An isoleucine on a surface loop, flanked by an aspartate and a serine, is the landmark of this site on a pyridoxamine 5'-phosphate oxidase N-terminal domain-containing protein from Agarivorans.

The target sequence: MIDKKARLASRLGPEIAEFVASKQSILIASLGEDEFPHSSYSPFICYQGAFYILISDISKHADYLRAHNKAAVMLIDDEADTKQIYARKRLSYDVVAKQVDDEPREKVIDLLEQRHGEIVGNLRQLADFSLFALEPIKGRYVKGFGQAFDIKGLDDVDFVHLKEGHKKRA

The starting design, an 83-residue minibinder: GSSYSSLSEKEKRSIAKHLAIGDDGELGEALIRIRKYFKKARENGEDVEKKKEELLEYLRKALRKYLPEKEVERIIKKLRKVR

The predicted pose of the binder on its target:
Amino acid sequence: MIDKKARLASRLGPEIAEFVASKQSILIASLGEDEFPHSSYSPFICYQGAFYILISDISKHADYLRAHNKAAVMLIDDEADTKQIYARKRLSYDVVAKQVDDEPREKVIDLLEQRHGEIVGNLRQLADFSLFALEPIKGRYVKGFGQAFDIKGLDDVDFVHLKEGHKKRA
Amino acid sequence: GSSYSSLSEKEKRSIAKHLAIGDDGELGEALIRIRKYFKKARENGEDVEKKKEELLEYLRKALRKYLPEKEVERIIKKLRKVR
């Protein structure tokens, strides 16, 4: 009997990778001021199981990620590409942010520049821009009604068992 | 050839606007211009610290038009570290 979990992983892994590759920016929820969450975004790339963003040391979200490195991220389809608004295709993760001053900094920034163009080339020359890795801990991938998956990691997707199915009103 | 560096009033207003918007791209544009200004001043043998303080005072006043005082001072403090 072929392992159903292994077969699902072999299908969803590539789907998640394709979904990530289809997005240019990532939504970020960090711990902000006065107990309010802070919402922001950044262009990003994915490399070796983590998301990477190149952000200004002057920005609020850089301050917040340095002050508290636990955050959440989301990649979500545009509304124009969504047939049913209550079932928007999306991928979210709890993440830990880490500033990257050494390896693999130069490689990652090369990839960012290839993806997002000349502006990255300008920003990378500034000592006041910092590279952050957003390392996934656990996440959730939703590709439609009834198609929600709890996941761990990005490169080695390990499907956490879905809780009991959605209960309909009795 | 001229050896004196300067920023026009239009350039300073543009820098302030970029800083006030505060997104990474806008901050990048402001920093590129500020660093270029300081670099040119150094190449010309000018007093870069004096020019920095003059620019920061202008920006403090300009940013108050857009941002709360706490945010203005946060930005100025970080800009003081720019070389």
């Amino acid at each position: 009997m072929i392992d159903k979990k292994a077969r699902l992983a072999s299908r969803l892994g590539p789907e998640i990778a394709e979904f990530v590759a289809s997005k240019q920016s990532i939504l970020i929820a960090s711990l902000g001021e006065d107990e309010f969450p802070h919402s922001s975004y950044s262009p990003f790339i994915c490399y070796q199981g983590a998301f990477y963003i190149l952000i200004s040391d002057i920005s609020k979200h850089a301050d917040y990620l340095r002050a508290h490195n636990k955050a959440a991220v989301m990649l979500i389809d545009d509304e124009a590409d969504t047939k049913q608004i209550y079932a928007r295709k999306r991928l979210s993760y709890d993440v830990v942010a880490k500033q990257v001053d050494d390896e693999p900094r130069e490689k990652v920034i090369d990839l960012l520049e290839q993806r997002h163009g000349e502006i990255v080339g300008n920003l990378r020359q500034l000592a006041d821009f910092s590279l952050f890795a957003l390392e996934p801990i656990k996440g959730r991938y939703v590709k439609g009604f009834g198609q929600a998956f709890d996941i761990k990691g990005l490169d080695d997707v390990d499907f956490v068992h879905l809780k009991e199915g959605h209960k309909k009103r009795a | 050839g001229s050896s004196y560096s300067s920023l026009s009033e239009k350039e300073k207003r543009s820098i302030a606007k970029h800083l006030a918007i505060g997104d990474d791209g806008e901050l990048g544009e402001a920093l590129i211009r500020i660093r270029k200004y300081f670099k040119k001043a150094r190449e010309n043998g000018e007093d870069v610290e004096k020019k920095k303080e003059e620019l920061l005072e202008y920006l403090r006043k300009a940013l108050r038009k857009y941002l709360p005082e706490k945010e203005v001072e946060r930005i100025i403090k970080k800009l003081r570290k720019v070389r």

Every structure here is modelled, and every effect comes from a computed assessment of the interface, not from a measurement.

The binder initially meets the target with two helices. On helix 2, Asp24 hydrogen-bonds to target Ser56 and His61, Leu27 and Leu31 lie against the landmark Ile58, Ile32 touches target Leu126, and Arg35 pairs with target Asp128. On helix 4, Arg74, Ile75, Lys78 and Leu79 gather around Ile58, while Glu71 rests on target Lys60. Each candidate is made from the incumbent, the best design so far, and compared with it. All swaps are in the binder.

Q: Binder Arg35, on helix 2, forms a salt bridge with target Asp128. What does R35Y do?

A: The candidate is predicted to bind more tightly and becomes the incumbent. Tyr35 gives up the salt bridge and lies against target Leu126. Covering a nonpolar side chain with a ring is probably worth more here than an ion pair that competes with water.

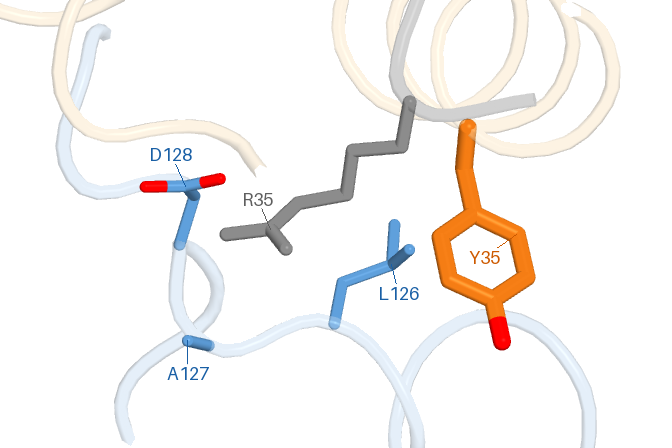
R35Y near target Leu126 and Asp128, with the old side chain gray, the new one orange and target residues blue. Each close-up shows one of several predicted models, with close polar atoms joined by dashes; the discussion ignores those that don't recur across predictions.

Q: Binder Asp24 touches target Ile55 and hydrogen-bonds to His61 and the Ser56 backbone. How does D24E, with the same charge and one more carbon, fare?

A: Computed binding goes down sharply. Glu24 keeps both hydrogen bonds and adds one to target Ser59, but binder Leu27 loses contact with target Ile58. Fitting the longer side chain may push the neighboring helix surface out of place.

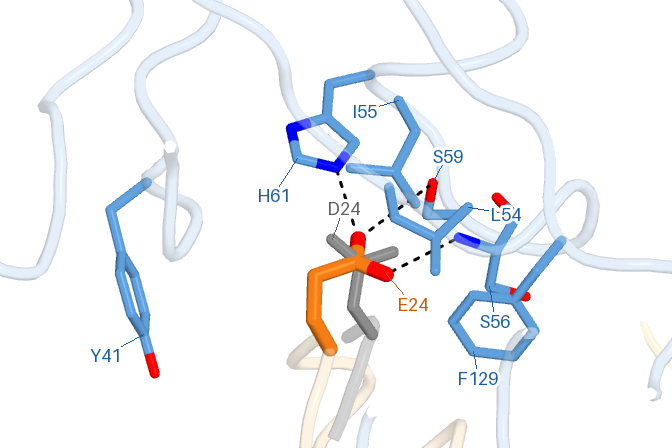
D24E among target Ile55, Ser56, Ser59 and His61.

Q: Binder Val82, at the end of helix 4, only grazes target Asp128. What follows from V82Q?

A: A large predicted loss follows, and the binder can no longer be placed reliably on the target. So faint a contact does not explain the result, though valine might support the binder's own fold.

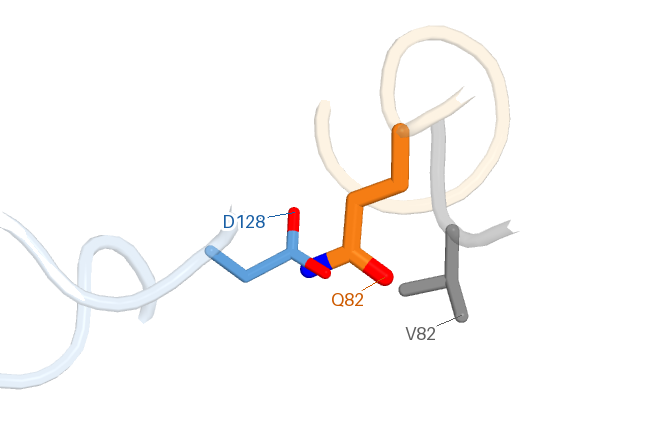
V82Q laid onto the earlier design's pose, beside target Asp128.

Q: On helix 4, binder Lys78 hydrogen-bonds to the backbone of target Asp57, lies along Ile58 and pairs with Asp63. What happens with K78P?

A: Predicted affinity decreases steeply, and no dependable arrangement of the complex emerges. Proline lacks both the reach and the charge of lysine, and it probably also distorts the helix, having no backbone NH to donate.

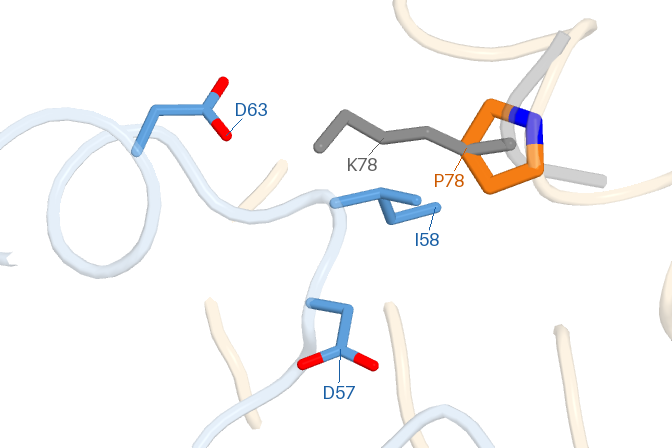
K78P with target Asp57, Ile58 and Asp63.

Q: D24S puts a short hydroxyl side chain where the binder's aspartate bonds to target Ser56 and His61. What is the effect?

A: The candidate is predicted to bind far worse, with its position on the target uncertain. Serine can form hydrogen bonds, but its single oxygen likely cannot span the partners that a carboxylate reaches.

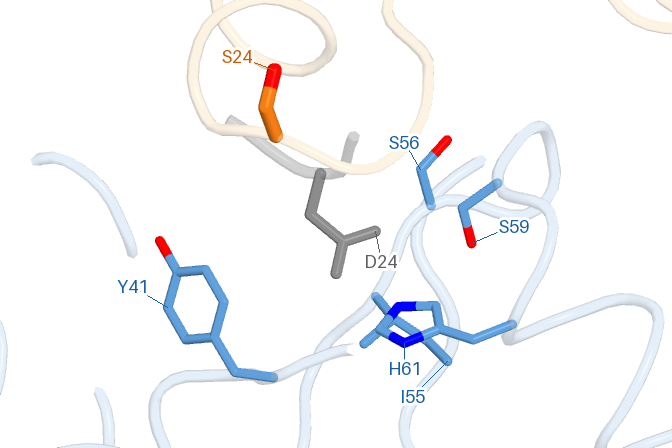
D24S laid onto the earlier design's pose, near target Ile55, Ser56 and His61.

Q: In the incumbent, Ile32 on helix 2 sits against target Asn122 and Leu123. How does I32N compare?

A: It is predicted to bind much more weakly. Asn32 makes a hydrogen bond to target Asn122, but the packing against that helix is gone. A polar bond that water could equally supply seems a poor exchange for nonpolar contact.

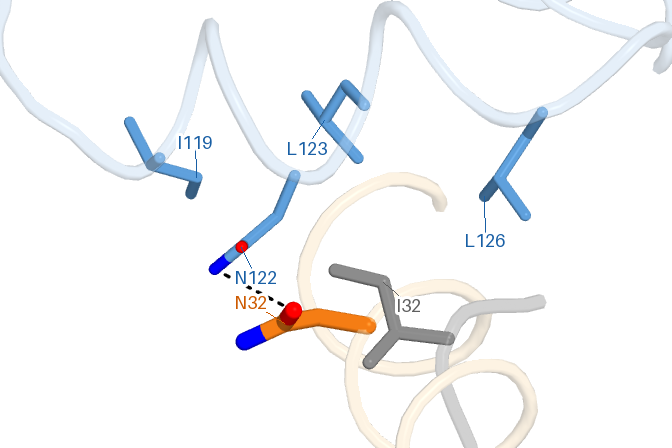
I32N facing target Asn122, Leu123 and Leu126.

Q: Binder Arg13, on helix 1, has no lasting contact with the target, while Ile32 touches target Asn122 and Leu123. What comes of R13E+I32M?

A: Predicted affinity increases, and both swaps are carried forward. Glu13 also stays clear of the target, while Met32 lies against target Asn122 and Leu126. Flexible, nonpolar methionine may fit this patch better, but its effect cannot be separated from the charge reversal at position 13.

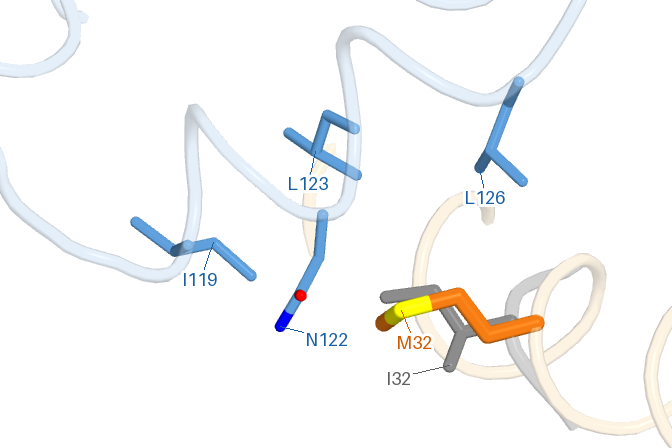
I32M facing target Asn122, Leu123 and Leu126.

Q: D24L+M32L puts leucine at two binder positions, one bonded to target Ser56 and His61, the other touching target Asn122 and Leu126. What is the result?

A: The result is a large predicted loss, without a trustworthy model of the contacts. Leucine cannot make the hydrogen bonds of Asp24, which makes that swap the likelier cause, although neither is tested alone.

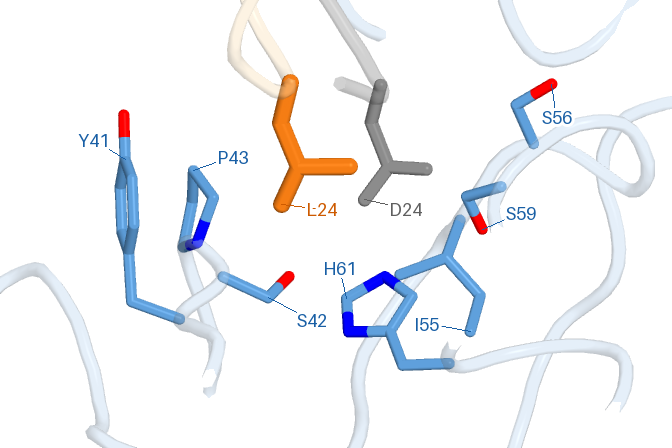
D24L among target Tyr41, Ile55, Ser56 and His61.

Q: Binder Arg74, on helix 4, hydrogen-bonds to the backbone of target Ile58 and pairs with Asp63, while binder Asp24 holds target Ser56 and His61. How does D24N+R74L do?

A: Computed binding goes far down, and the binder finds no convincing placement. Asparagine keeps the size of aspartate but loses its charge and one acceptor, and leucine can make neither polar contact of arginine. Either swap could be responsible, or both.

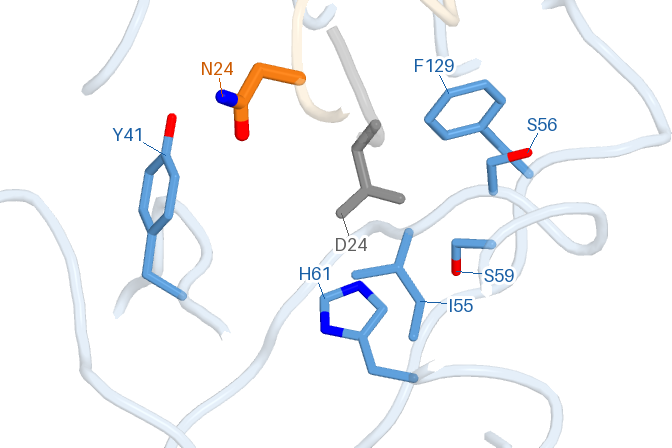
D24N laid onto the earlier design's pose, near target Ser56 and His61.

Q: Binder Glu29 lies on helix 2 without steadily touching the target. What does E29M change?

A: Predicted binding is about the same, so the incumbent stays. Met29 finds no regular partner either, which suggests that this position contributes little despite lying on a contact helix.

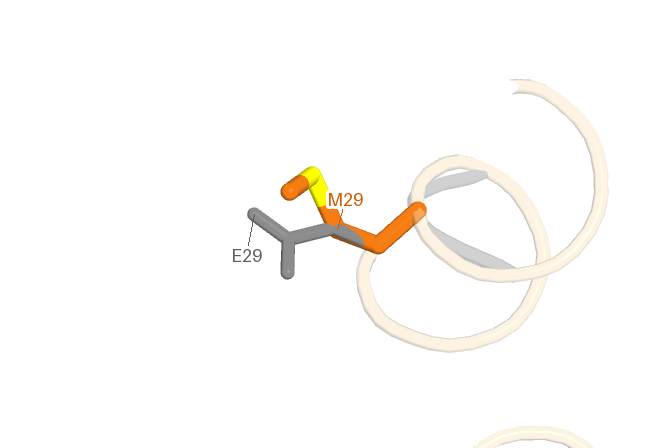
E29M, with no target residue close enough to be drawn.

Q: Binder Leu31, on helix 2, rests against target Ile58. What happens with L31M?

A: This candidate is predicted to bind better and takes over as incumbent. Met31 keeps target Ile58 and also reaches Asp128. Binder Tyr35 now lies against Asp128 too, although binder Leu79 leaves Ile58. The longer, unbranched side chain appears to suit the space between the two target loops.

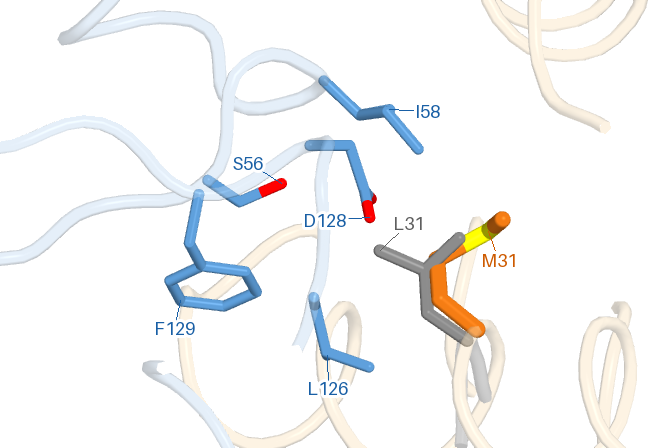
L31M with target Ile58, Leu126 and Asp128.

Q: M31G removes the binder side chain touching target Ile58 and Asp128. Where does computed binding go?

A: It goes down steeply. Gly31 merely brushes target Leu126, and binder Tyr35 loses its packing and hydrogen bond with Asp128. Binder Leu79 regains Ile58, but Arg74 and Lys78 come near the like charges of target Lys60 and Arg66. Glycine probably leaves a gap that lets the interface shift, and it may also loosen the helix.

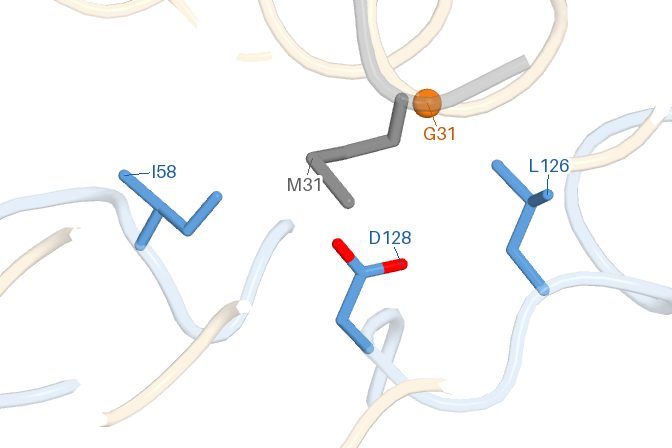
M31G with target Ile58, Leu126 and Asp128.

Q: Binder Tyr35 covers target Leu126 and hydrogen-bonds to Asp128. Binder Glu71, on helix 4, pairs with target Lys60 but lies near the like charge of target Glu33. How does Y35G+E71M fare?

A: Predicted affinity decreases greatly. Gly35 makes no lasting contact, and Met71 hardly reaches Lys60. Any relief from repulsion seems outweighed by losing the ring and the salt bridge, whose separate shares are unknown.

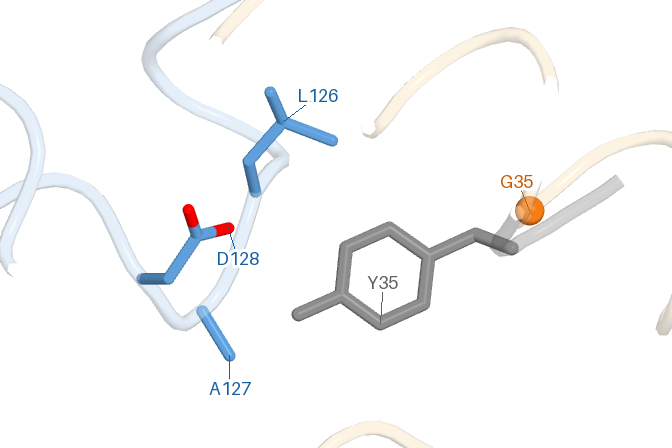
Y35G beside target Leu126, Ala127 and Asp128.

Q: On helix 2, binder Leu27 fits against target Ser56, Ile58 and Ser59, while Gly28 skims target Leu123, Leu126 and Phe129. What does L27F+G28N do?

A: The pair brings a large predicted loss and leaves the binding geometry unresolved. Both swaps add bulk where the helix runs close to the target, so crowding is a plausible cause.

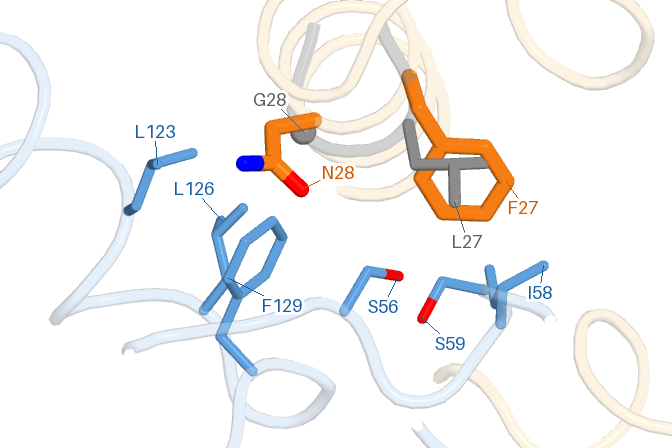
L27F+G28N laid onto the earlier design's pose, near target Ser56, Ile58, Leu126 and Phe129.

Q: L27D+G28A puts an acid at the binder position beside target Ser56 and Ile58, and a methyl group at the one near target Phe129. How does it compare?

A: It is predicted to bind much worse. Asp27 touches Ser56 and Ile58 and hydrogen-bonds to Ser56, but loses target Ser59. Ala28 meets Phe129, and binder Lys78 comes near the like charge of target Arg66. Burying a charge beside Ile58 is probably costly, though the added methyl may also contribute.

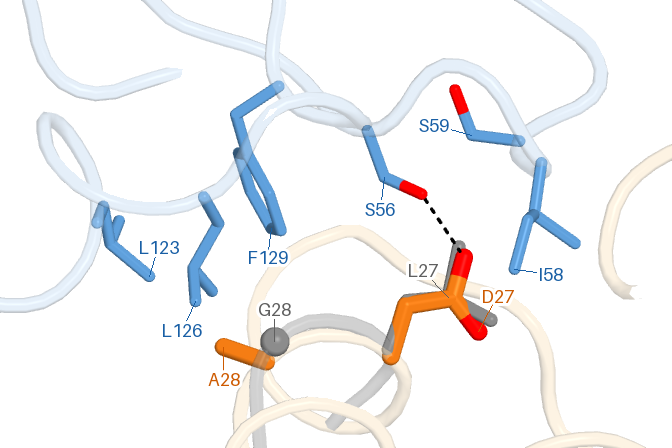
L27D+G28A among target Ser56, Ile58, Ser59 and Phe129.

Q: Binder Lys78 engages the target's Asp57 backbone, Ile58 and Asp63. What is the effect of K78R?

A: Computed binding is essentially unchanged, and the incumbent keeps its lysine. Arg78 retains the Ile58 contact and the Asp63 salt bridge but drops the backbone hydrogen bond, while binder Arg74 gains contact with target Lys60. A long, positive side chain of either kind appears to serve.

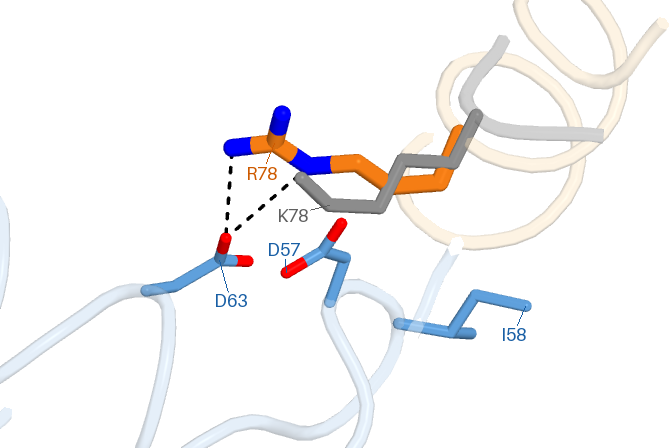
K78R with target Asp57, Ile58 and Asp63.

Q: Neither binder His18, on helix 1, nor Arg83, at the chain's end, has a steady partner on the target. What comes of H18N+R83I?

A: There is a predicted gain, and both swaps are kept. Asn18 and Ile83 have no steady partners either, so the contacts do not explain it. An effect on the binder's fold or overall charge is possible, with neither swap singled out.

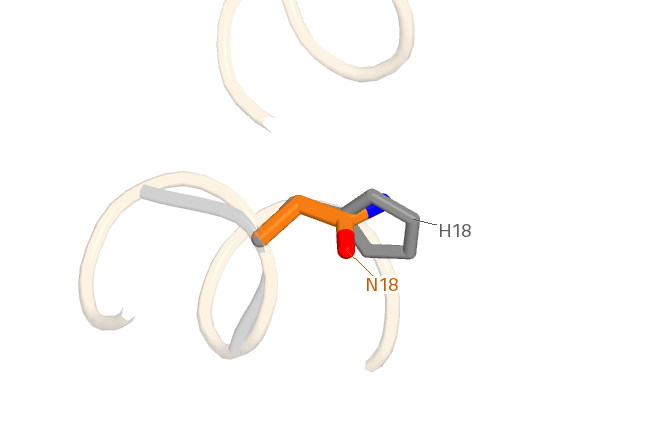
H18N, with no target residue near enough to be shown.

Q: Binder Tyr35 contacts target Leu126 and Asp128, and binder Arg74 bonds to the target's Ile58 backbone and Asp63. What happens with Y35V+R74W?

A: The candidate is predicted to bind far more weakly. Val35 scarcely reaches Leu126. Trp74 lies on Ile58 and Asp63 and hydrogen-bonds to the latter, but has no salt bridge or backbone bond. Binder Val82 gains contact with Asp128, while Glu71 leaves target Lys60 and Lys78 loses its bond to target Asp57. Reduced cover at position 35 and a disturbed polar network on helix 4 may both matter.

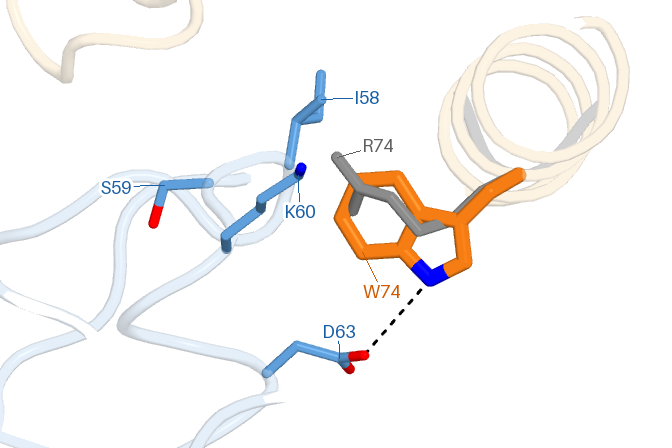
R74W with target Ile58, Lys60 and Asp63.

The best design overall carries R13E+H18N+L31M+I32M+R35Y+R83I. It is predicted to bind far more tightly than the starting design, and its interface is modelled with confidence.

Its sequence: GSSYSSLSEKEKESIAKNLAIGDDGELGEAMMRIYKYFKKARENGEDVEKKKEELLEYLRKALRKYLPEKEVERIIKKLRKVI

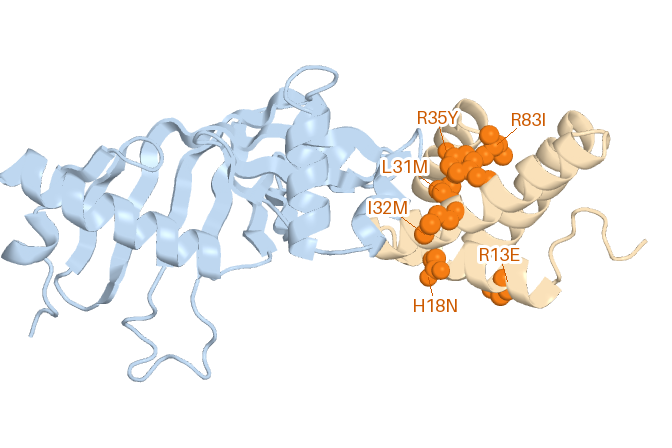
The final complex, with the target pale blue, the binder pale orange and side chains that differ from the start as orange spheres.

The predictions favor a binder that surrounds target Ile58 with nonpolar surface and secures the edges with polar bonds. On helix 2, that means aspartate at 24 for target His61 and the Ser56 backbone, leucine at 27, and methionine at 31 to span target Ile58 and Asp128. A nonpolar side chain such as methionine at 32 and tyrosine at 35 cover the patch around target Leu126. Glycine at 28 is the safest choice, though it is never varied alone.

On helix 4, the favored arrangement has Ile75 against target Ile58, Glu71 beside target Lys60, and long positive side chains reaching target Asp63: arginine at 74, and lysine or arginine at 78. The predictions argue against replacing binder Asp24, even with glutamate, and against a polar residue at 32, glycine at 31, proline at 78 or glutamine at 82. With less certainty, since the swaps come in pairs, they also disfavor extra bulk or charge at 27 and 28, a small side chain at 35, and loss of the charge at 74.